Q: A phenylalanine on the target, an SOS response-associated peptidase from Persicobacter, lies against the first helix of a 70-residue minibinder.

The target sequence is: MCYHVNVNTNGKQISDQFDLSIPLGFHFPPIHHQSGFDFPQLPITTHQGVLQLASWGLVPEWVKSPDQAMSMKSATLNARAESIFQKPAFAESMVNRRCLVFLTGFFEWQAVGKNKYPFFIHCPERPIIPMAGIFSHDPLKISTNEKDMTFSIVTVQANALMSKIHNTKQRMPLILKDDQLSAWMAPESSQKTLKSLMLPYDGPMKAHSVKLRLQQGRFVNEATATDRVDYPALAFKQGRLF

The starting binder is: MLDPEEREIAMALLDAAERAAKRIGDEESVKAVEYAKKSGDDEIIKEVVKVLSKKFKNDPDIQFMLETFL

Predicted complex (target, then binder):
């Protein structure tokens, strides 16, 4: 499942690449490594073409209690494409509340024996990667900061590279091609059209092993998070990945 | 031993179990969650998650989380 992200870019670069409107004073700090279990604000856009921040961890509009909202956020970081139209948490958002979530890469762990090794995954020809997302407005505004928009990242079955890296669950985020963005976000898109977009990305991707640091049980947002780190235990297996 | 992602999932389940326990006045379960979180001990955390996930298996929010993470 995609829970760990890199968003090492800025509002100007995103708005220029995707032809978006950017609010005056729009800003977020560089995200070298952030866990979705911290429910961070990430840059998103909708069919209205405005760049904005939203909280990761979708809270459906039908949620009535703060306790339910807090429990749901951890389970709504990802939405599996295979069941997204049938899950009560996601079904209403899929009707007409689709978004793009902008990342510069993500992290996944590979299991080798009893150990797991983190990898940074990115697209070398697409420095800013649009992930397919869905959003909702938090009716209680207690599970988000100052903004009431919350989102989930859509996931699909892993492609060839990601099936080797994420070898335990073989999932990846739904990465959209540039010619798919409008169809994903358009409120009028049919379920048939949307399902046709829910395929593993087949464009160029690269991955390398990294070292992710914990301090006091929390991941550290440090600039070295994407630096290549070679592990002796991976020497033969890394040759097979590249 | 828990890897970092497994620990994140375990903490999310502990928080949900604590909320469920508070809703029904189950003070014993609330204290168990508090103990596990303060211990920082992966084996204690795993055992409390296992016991409370079974105890609250009919809670809709806990069911949704378990289906998502398993």
């Amino acid at each position: 499942m995609c829970y760990h992200v890199n968003v090492n870019t800025n509002g100007k670069q995103i708005s220029d690449q995707f032809d978006l409107s950017i609010p005056l004073g729009f800003h977020f700090p560089p995200i070298h490594h952030q866990s979705g279990f911290d429910f961070p604000q990430l840059p998103i856009t909708t069919h209205q073409g405005v760049l904005q921040l939203a909280s990761w961890g979708l809270v459906p509009e039908w949620v009535k209690s703060p306790d339910q909202a807090m429990s749901m956020k951890s389970a709504t970081l990802n939405a599996r494409a295979e069941s997204i139209f049938q899950k009560p948490a996601f079904a209403e958002s899929m009707v007409n509340r689709r978004c793009l979530v902008f990342l510069t890469g993500f992290f996944e762990w590979q299991a080798v024996g009893k150990n797991k090794y983190p990898f940074f995954i990115h697209c070398p020809e697409r420095p800013i990667i649009p992930m397919a997302g869905i959003f909702s407005h938090d009716p209680l505004k207690i599970s988000t900061n100052e903004k009431d928009m919350t989102f989930s990242i859509v996931t699909v079955q892993a492609n060839a590279l990601m099936s080797k890296i994420h070898n335990t669950k073989q999932r990846m985020p739904l990465i959209l091609k540039d010619d798919q963005l409008s169809a994903w976000m358009a409120p009028e898109s049919s379920q048939k059209t949307l399902k046709s977009l829910m395929l593993p990305y087949d464009g160029p991707m690269k991955a390398h092993s990294v070292k992710l640091r914990l301090q006091q049980g929390r991941f550290v947002n440090e600039a070295t998070a994407t630096d290549r780190v070679d592990y002796p235990a991976l020497a033969f297996k890394q040759g097979r990945l590249f | 031993m828990l890897d970092p992602e497994e620990r994140e999932i375990a903490m999310a389940l502990l928080d949900a179990a604590e909320r469920a326990a508070k809703r029904i006045g189950d003070e014993e379960s609330v204290k168990a969650v508090e103990y596990a979180k303060k211990s920082g001990d992966d084996e204690i955390i795993k055992e409390v998650v296992k016991v409370l996930s079974k105890k609250f298996k009919n809670d809709p929010d806990i069911q949704f989380m378990l289906e998502t993470f398993l």

How do they meet?

A: Binder helix 1 runs past that residue, Phe37, while helix 4 rests against the target around Ala75. All structures and outcomes here are predictions; no binder has been made or assayed. Each variant is built on and compared with the parent, the best design so far.

Q: What happens with Glu6→Trp, Arg19→Asn and Phe64→Val together?

A: The variant underperforms in silico. In helix 1, Trp6 loses the salt bridge to target Lys116. Arg19 touches target Asp67 and Met70 and hydrogen-bonds to Ser71, whereas the shorter Asn reaches only Asp67, bonding to its backbone. In helix 4, Phe64 covers target Ala75, Thr76, Ala89 and Phe90, but Val only grazes Ala75. Lost reach may explain the result.

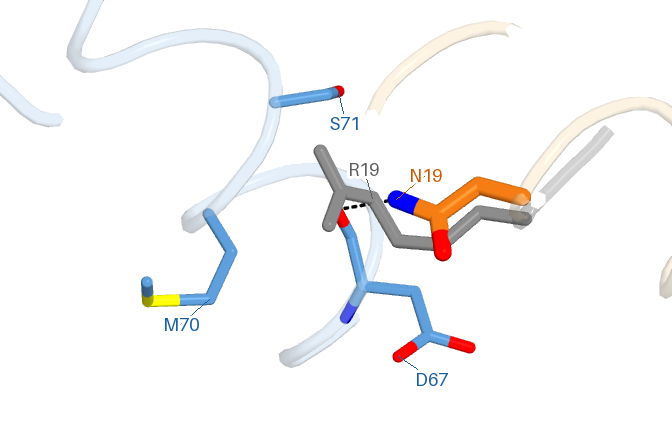
Arg19→Asn beside target Asp67, Met70 and Ser71, with the old side chain gray, the new one orange and target residues blue. Each close-up shows one of several predicted models, with close polar atoms joined by dashes; the text counts only contacts that most of the models share.

Q: And Ala16→Leu, Arg19→Tyr and Asp61→Ser?

A: By the model, this one is far less likely to bind. Leu16 settles more fully against target Ser71, but Tyr19 gives up the Ser71 hydrogen bond and the Met70 contact, and Ser61 in helix 4 hardly reaches Ser71. Binder contacts with target Tyr3, Phe37 and Ala75 also drop away. No single substitution can be blamed.

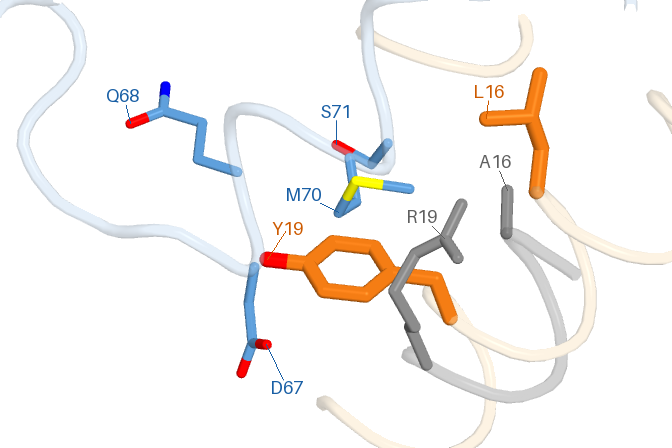
Arg19→Tyr and Ala16→Leu with target Asp67, Gln68, Met70 and Ser71.

Q: What about Glu6→Trp alone?

A: It performs about like the parent in silico. The salt bridge to target Lys116 goes, and Trp finds no lasting contact. That bridge seems dispensable, which suggests that the earlier combination suffers from its changes at 19 or 64.

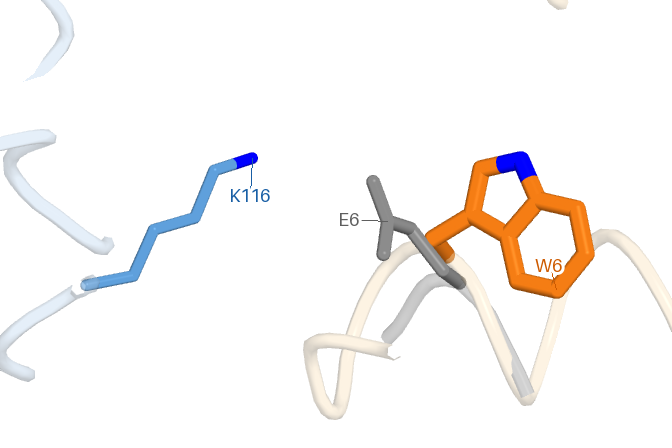
Glu6→Trp near target Lys116.

Q: How does Glu8→Tyr, in helix 1, fare?

A: It underperforms badly in silico, with no reliable placement on the target. Glu8 hydrogen-bonds to target His4 and Ser35 while lying against Phe37 and Phe219. A bulky, neutral ring probably cannot reproduce the fit of that carboxylate and its flexible stem.

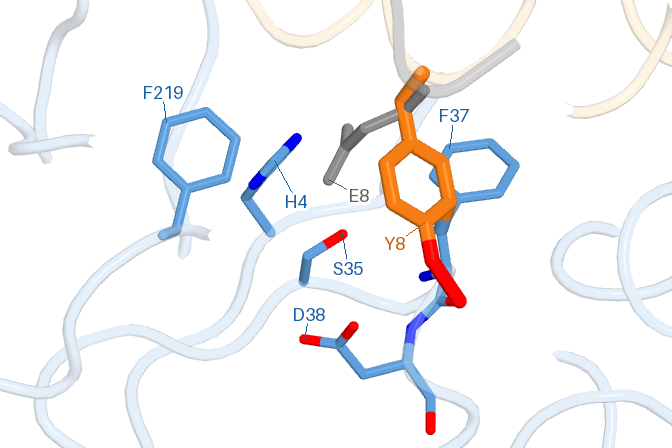
Glu8→Tyr amid target His4, Ser35, Phe37, Asp38 and Phe219.

Q: Take Glu8→Asp, Asp61→Asn and Phe64→Met.

A: Binding becomes less likely, by the model. Asp8, one carbon shorter, keeps target Ser35 and Phe37 but loses His4 and Phe219. Asn61 still touches target Ser71. Met64 meets target Met72 and Ala75, leaving Thr76, Ala89 and Phe90. The losses at 8 and 64 are both plausible causes.

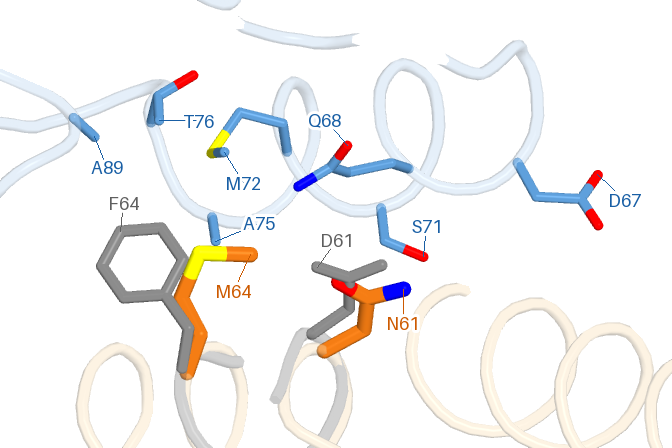
Phe64→Met and Asp61→Asn with target Asp67, Gln68, Ser71, Met72, Ala75, Thr76 and Ala89.

Q: And Glu8→Asp with Ala12→Phe and Ala16→Val?

A: The variant falls far below the parent in silico, and its position on the target is uncertain. In the parent, Ala12 sits against target Phe37 and Ala16 brushes Ser71. Since Asp8 still docks in the previous variant, crowding from the larger residues on this face of helix 1 is a reasonable suspicion.

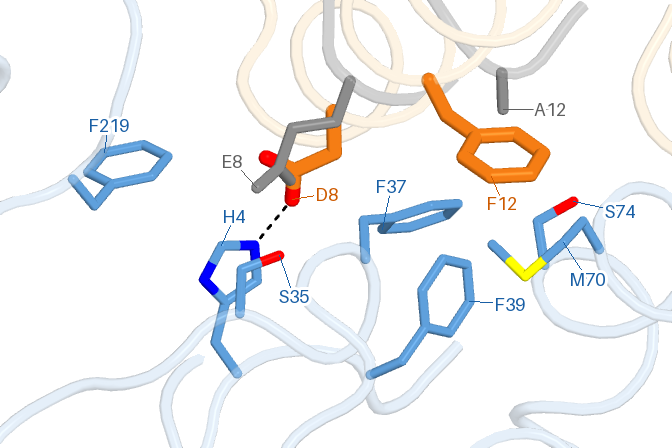
Glu8→Asp and Ala12→Phe with target His4, Ser35, Phe37, Phe39, Met70, Ser74 and Phe219.

Q: What comes of Glu8→Tyr, Phe64→Tyr and Phe69→Trp?

A: This design is much less likely to bind, by the model, and has no dependable docking arrangement. The parent's Phe69, in helix 4, contacts target Tyr3, Phe37 and Ser74. Tyr8 alone has a similar effect, so this says little about enlarging the two helix 4 rings.

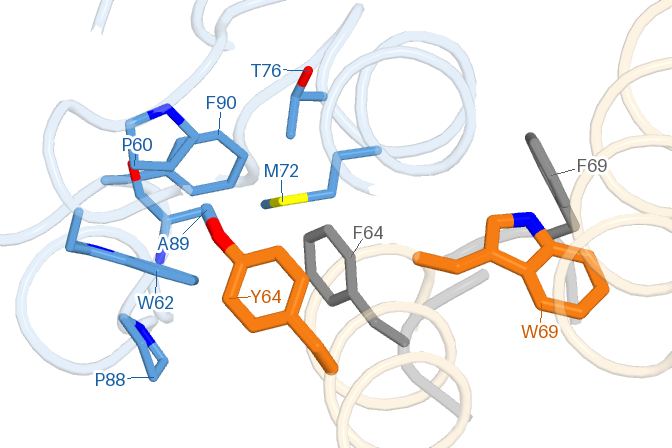
Phe64→Tyr and Phe69→Trp with target Pro60, Trp62, Met72, Thr76, Pro88, Ala89 and Phe90.

Q: What does Pro4→Val, at the start of helix 1, do?

A: It outperforms the parent in silico and takes its place. Pro4 touches target Leu214 and Phe219; Val4 lies against Trp109 and Phe219, where a branched hydrocarbon may suit the two rings. Binder Phe69 gains target Ala75, and an unfavorable approach of binder Glu5 to target Glu108 disappears. These changes apparently outweigh losing the Glu6 salt bridge and the contact of Glu8 with target Phe219.

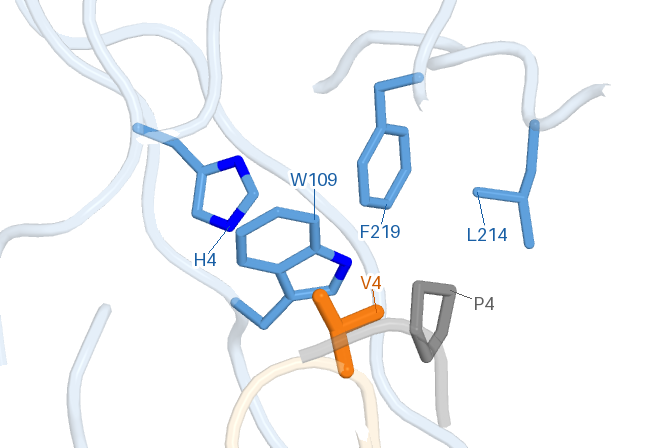
Pro4→Val with target His4, Trp109, Leu214 and Phe219.

Q: How about Arg23→Tyr, farther along that helix?

A: The model makes it less likely to bind than the Val4 parent. Arg23 forms a salt bridge with target Asp67, while uncharged Tyr holds no steady contact, and binder Glu5 again nears target Glu108. Helix 4 picks up polar contacts with target Gln68 and Lys87, but they do not seem to compensate.

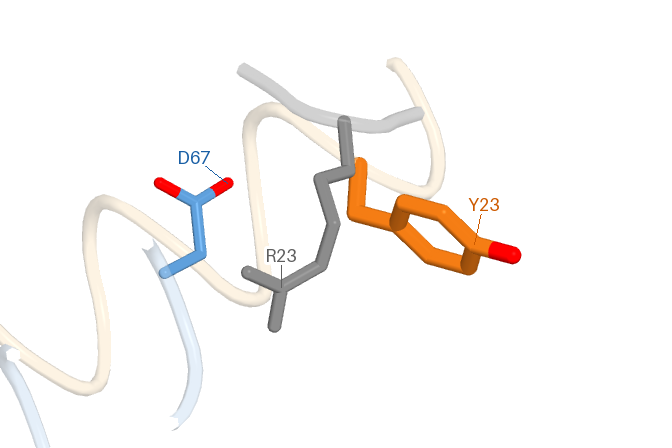
Arg23→Tyr near target Asp67.

Q: And Asp3→Ser, in the loop before helix 1?

A: It underperforms by a wide margin in silico, and the binder docks differently. Asp3 rests against target Lys116 and pairs with its charge; Ser makes no lasting contact. With the Glu6 bridge already absent, this pair may be what holds that end of the binder in place.

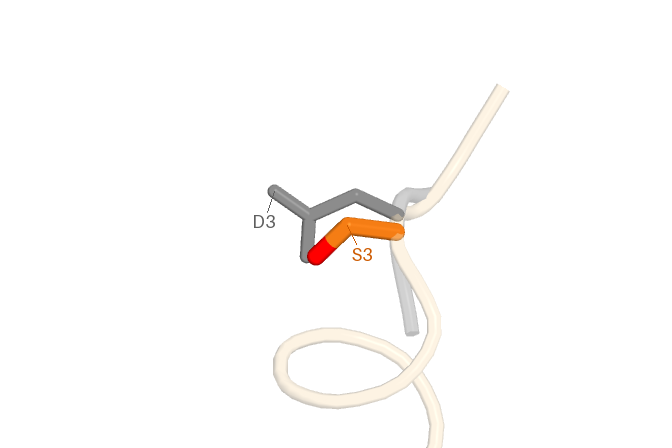
Asp3→Ser, with the old binder laid onto the new pose and no target residue close enough to draw.

Q: What of Arg19→Leu?

A: Here the variant underperforms in silico. Leu keeps target Asp67 but loses Met70 and the hydrogen bond to Ser71, and binder Met65 also leaves Ser71. Asn and Tyr miss the same Met70 contact and Ser71 bond, so arginine's length and hydrogen-bonding tip probably both matter.

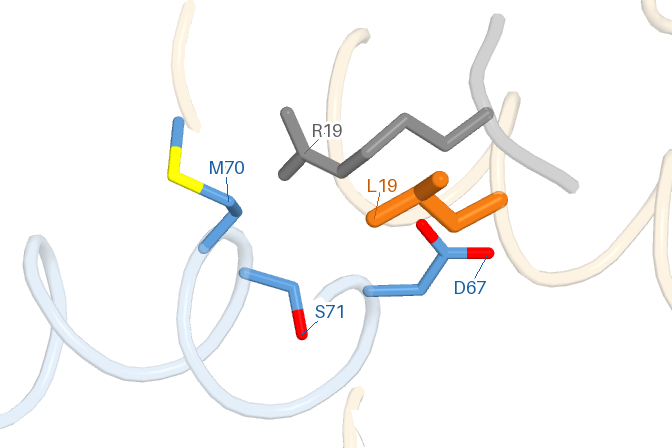
Arg19→Leu with target Asp67, Met70 and Ser71.

Q: How do Ile9→Gln, Thr68→Met and Leu70→Ala fare?

A: Together they are more likely to bind, by the model, and this variant becomes the parent. In helix 1, Ile9 only skims target Phe37, whereas Gln9 hydrogen-bonds to Tyr3. In helix 4, Thr68 touches just target Ala75, while the longer, nonpolar Met also reaches Lys87 and Phe90. At the binder's tail, Leu70 has no stable partner, but Ala70 hydrogen-bonds through its backbone to target Arg80. Binder Glu67 also regains a salt bridge with target Lys87. Each substitution adds a contact, so the credit cannot be divided.

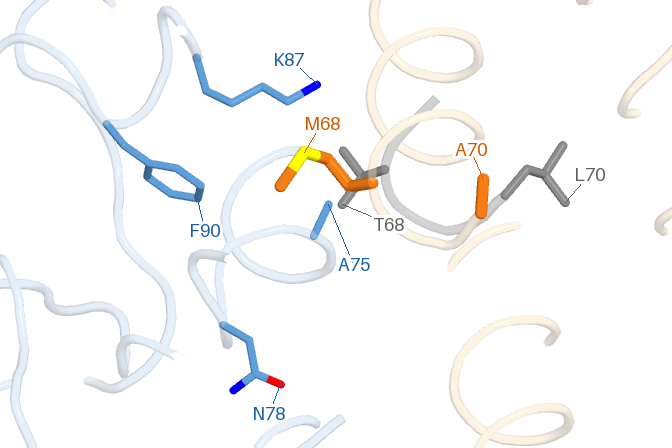
Thr68→Met and Leu70→Ala with target Ala75, Asn78, Lys87 and Phe90.

Q: What about Asp61→Asn by itself?

A: The predicted chance of binding is essentially unchanged, so the parent stays. Both side chains lie against target Gln68 and Ser71. They are similar in shape, and the charge appears unimportant here.

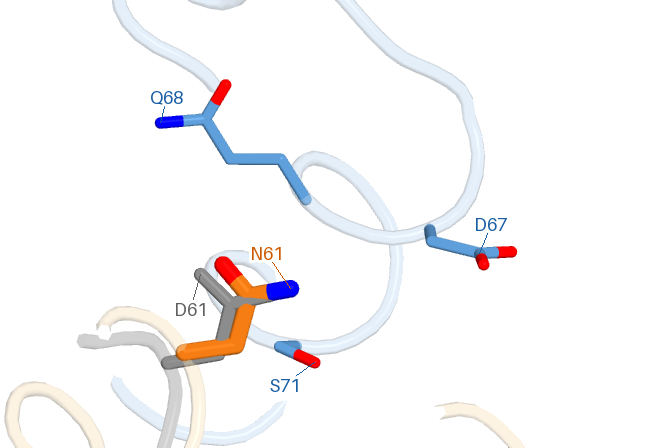
Asp61→Asn with target Asp67, Gln68 and Ser71.

Q: And Lys54→Glu, in helix 3?

A: In silico it is on a par with the parent, which is kept. Neither residue makes steady contact with the target, which is probably why reversing the charge matters so little.

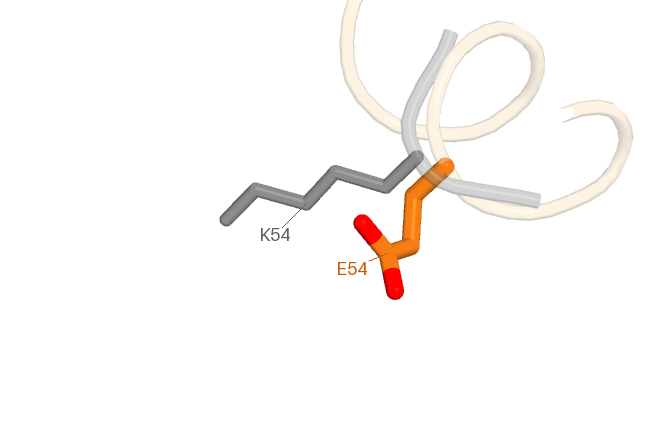
Lys54→Glu, with no target residue close enough to draw.

Q: What follows from Asp3→Asn, Glu8→Gln and Arg23→His?

A: The variant underperforms severely in silico and cannot be placed with confidence. It removes the charges that pair with target Lys116 and Asp67, along with the carboxylate that bonds to His4 and Ser35. The effects cannot be separated, though each position also suffers when substituted alone.

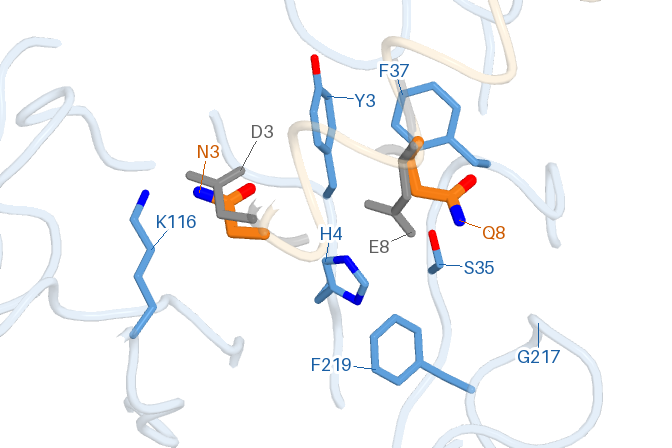
Glu8→Gln and Asp3→Asn, laid onto the earlier design's pose, with target Tyr3, His4, Ser35, Phe37, Lys116, Gly217 and Phe219.

Q: Which design is best overall?

A: The one carrying Pro4→Val, Ile9→Gln, Thr68→Met and Leu70→Ala. It far outperforms the starting binder in silico, and its interface is predicted with confidence.

Its sequence is: MLDVEEREQAMALLDAAERAAKRIGDEESVKAVEYAKKSGDDEIIKEVVKVLSKKFKNDPDIQFMLEMFA

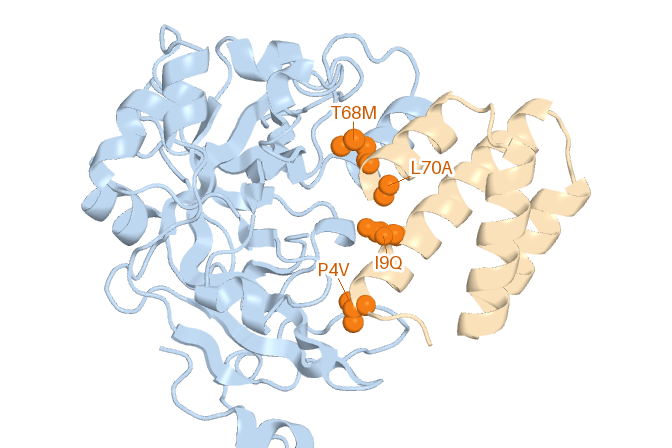
The final complex, with the target pale blue, the binder pale orange and side chains that differ from the start as orange spheres.

Q: What does this target want from a binder?

A: The predictions favor four charged binder residues: Asp3 against target Lys116, Glu8 bonding to target His4 and Ser35 beside Phe37, Arg19 reaching target Met70 and Ser71, and Arg23 paired with target Asp67. They also favor a branched nonpolar residue at binder position 4, against target Trp109 and Phe219.

With less certainty, because these change only in combinations, they favor a small residue at 12 facing target Phe37, and Phe64 and Met68 covering the target patch around Ala75. The same caution applies to Gln9 by target Tyr3 and Ala70 by target Arg80. Binder positions 6, 54 and 61 tolerate the single substitutions tried.

The predictions argue against neutralizing or shortening the four charged anchors, putting a ring at 8 and, tentatively, adding bulk at 12 and 16 or giving up the ring at 64.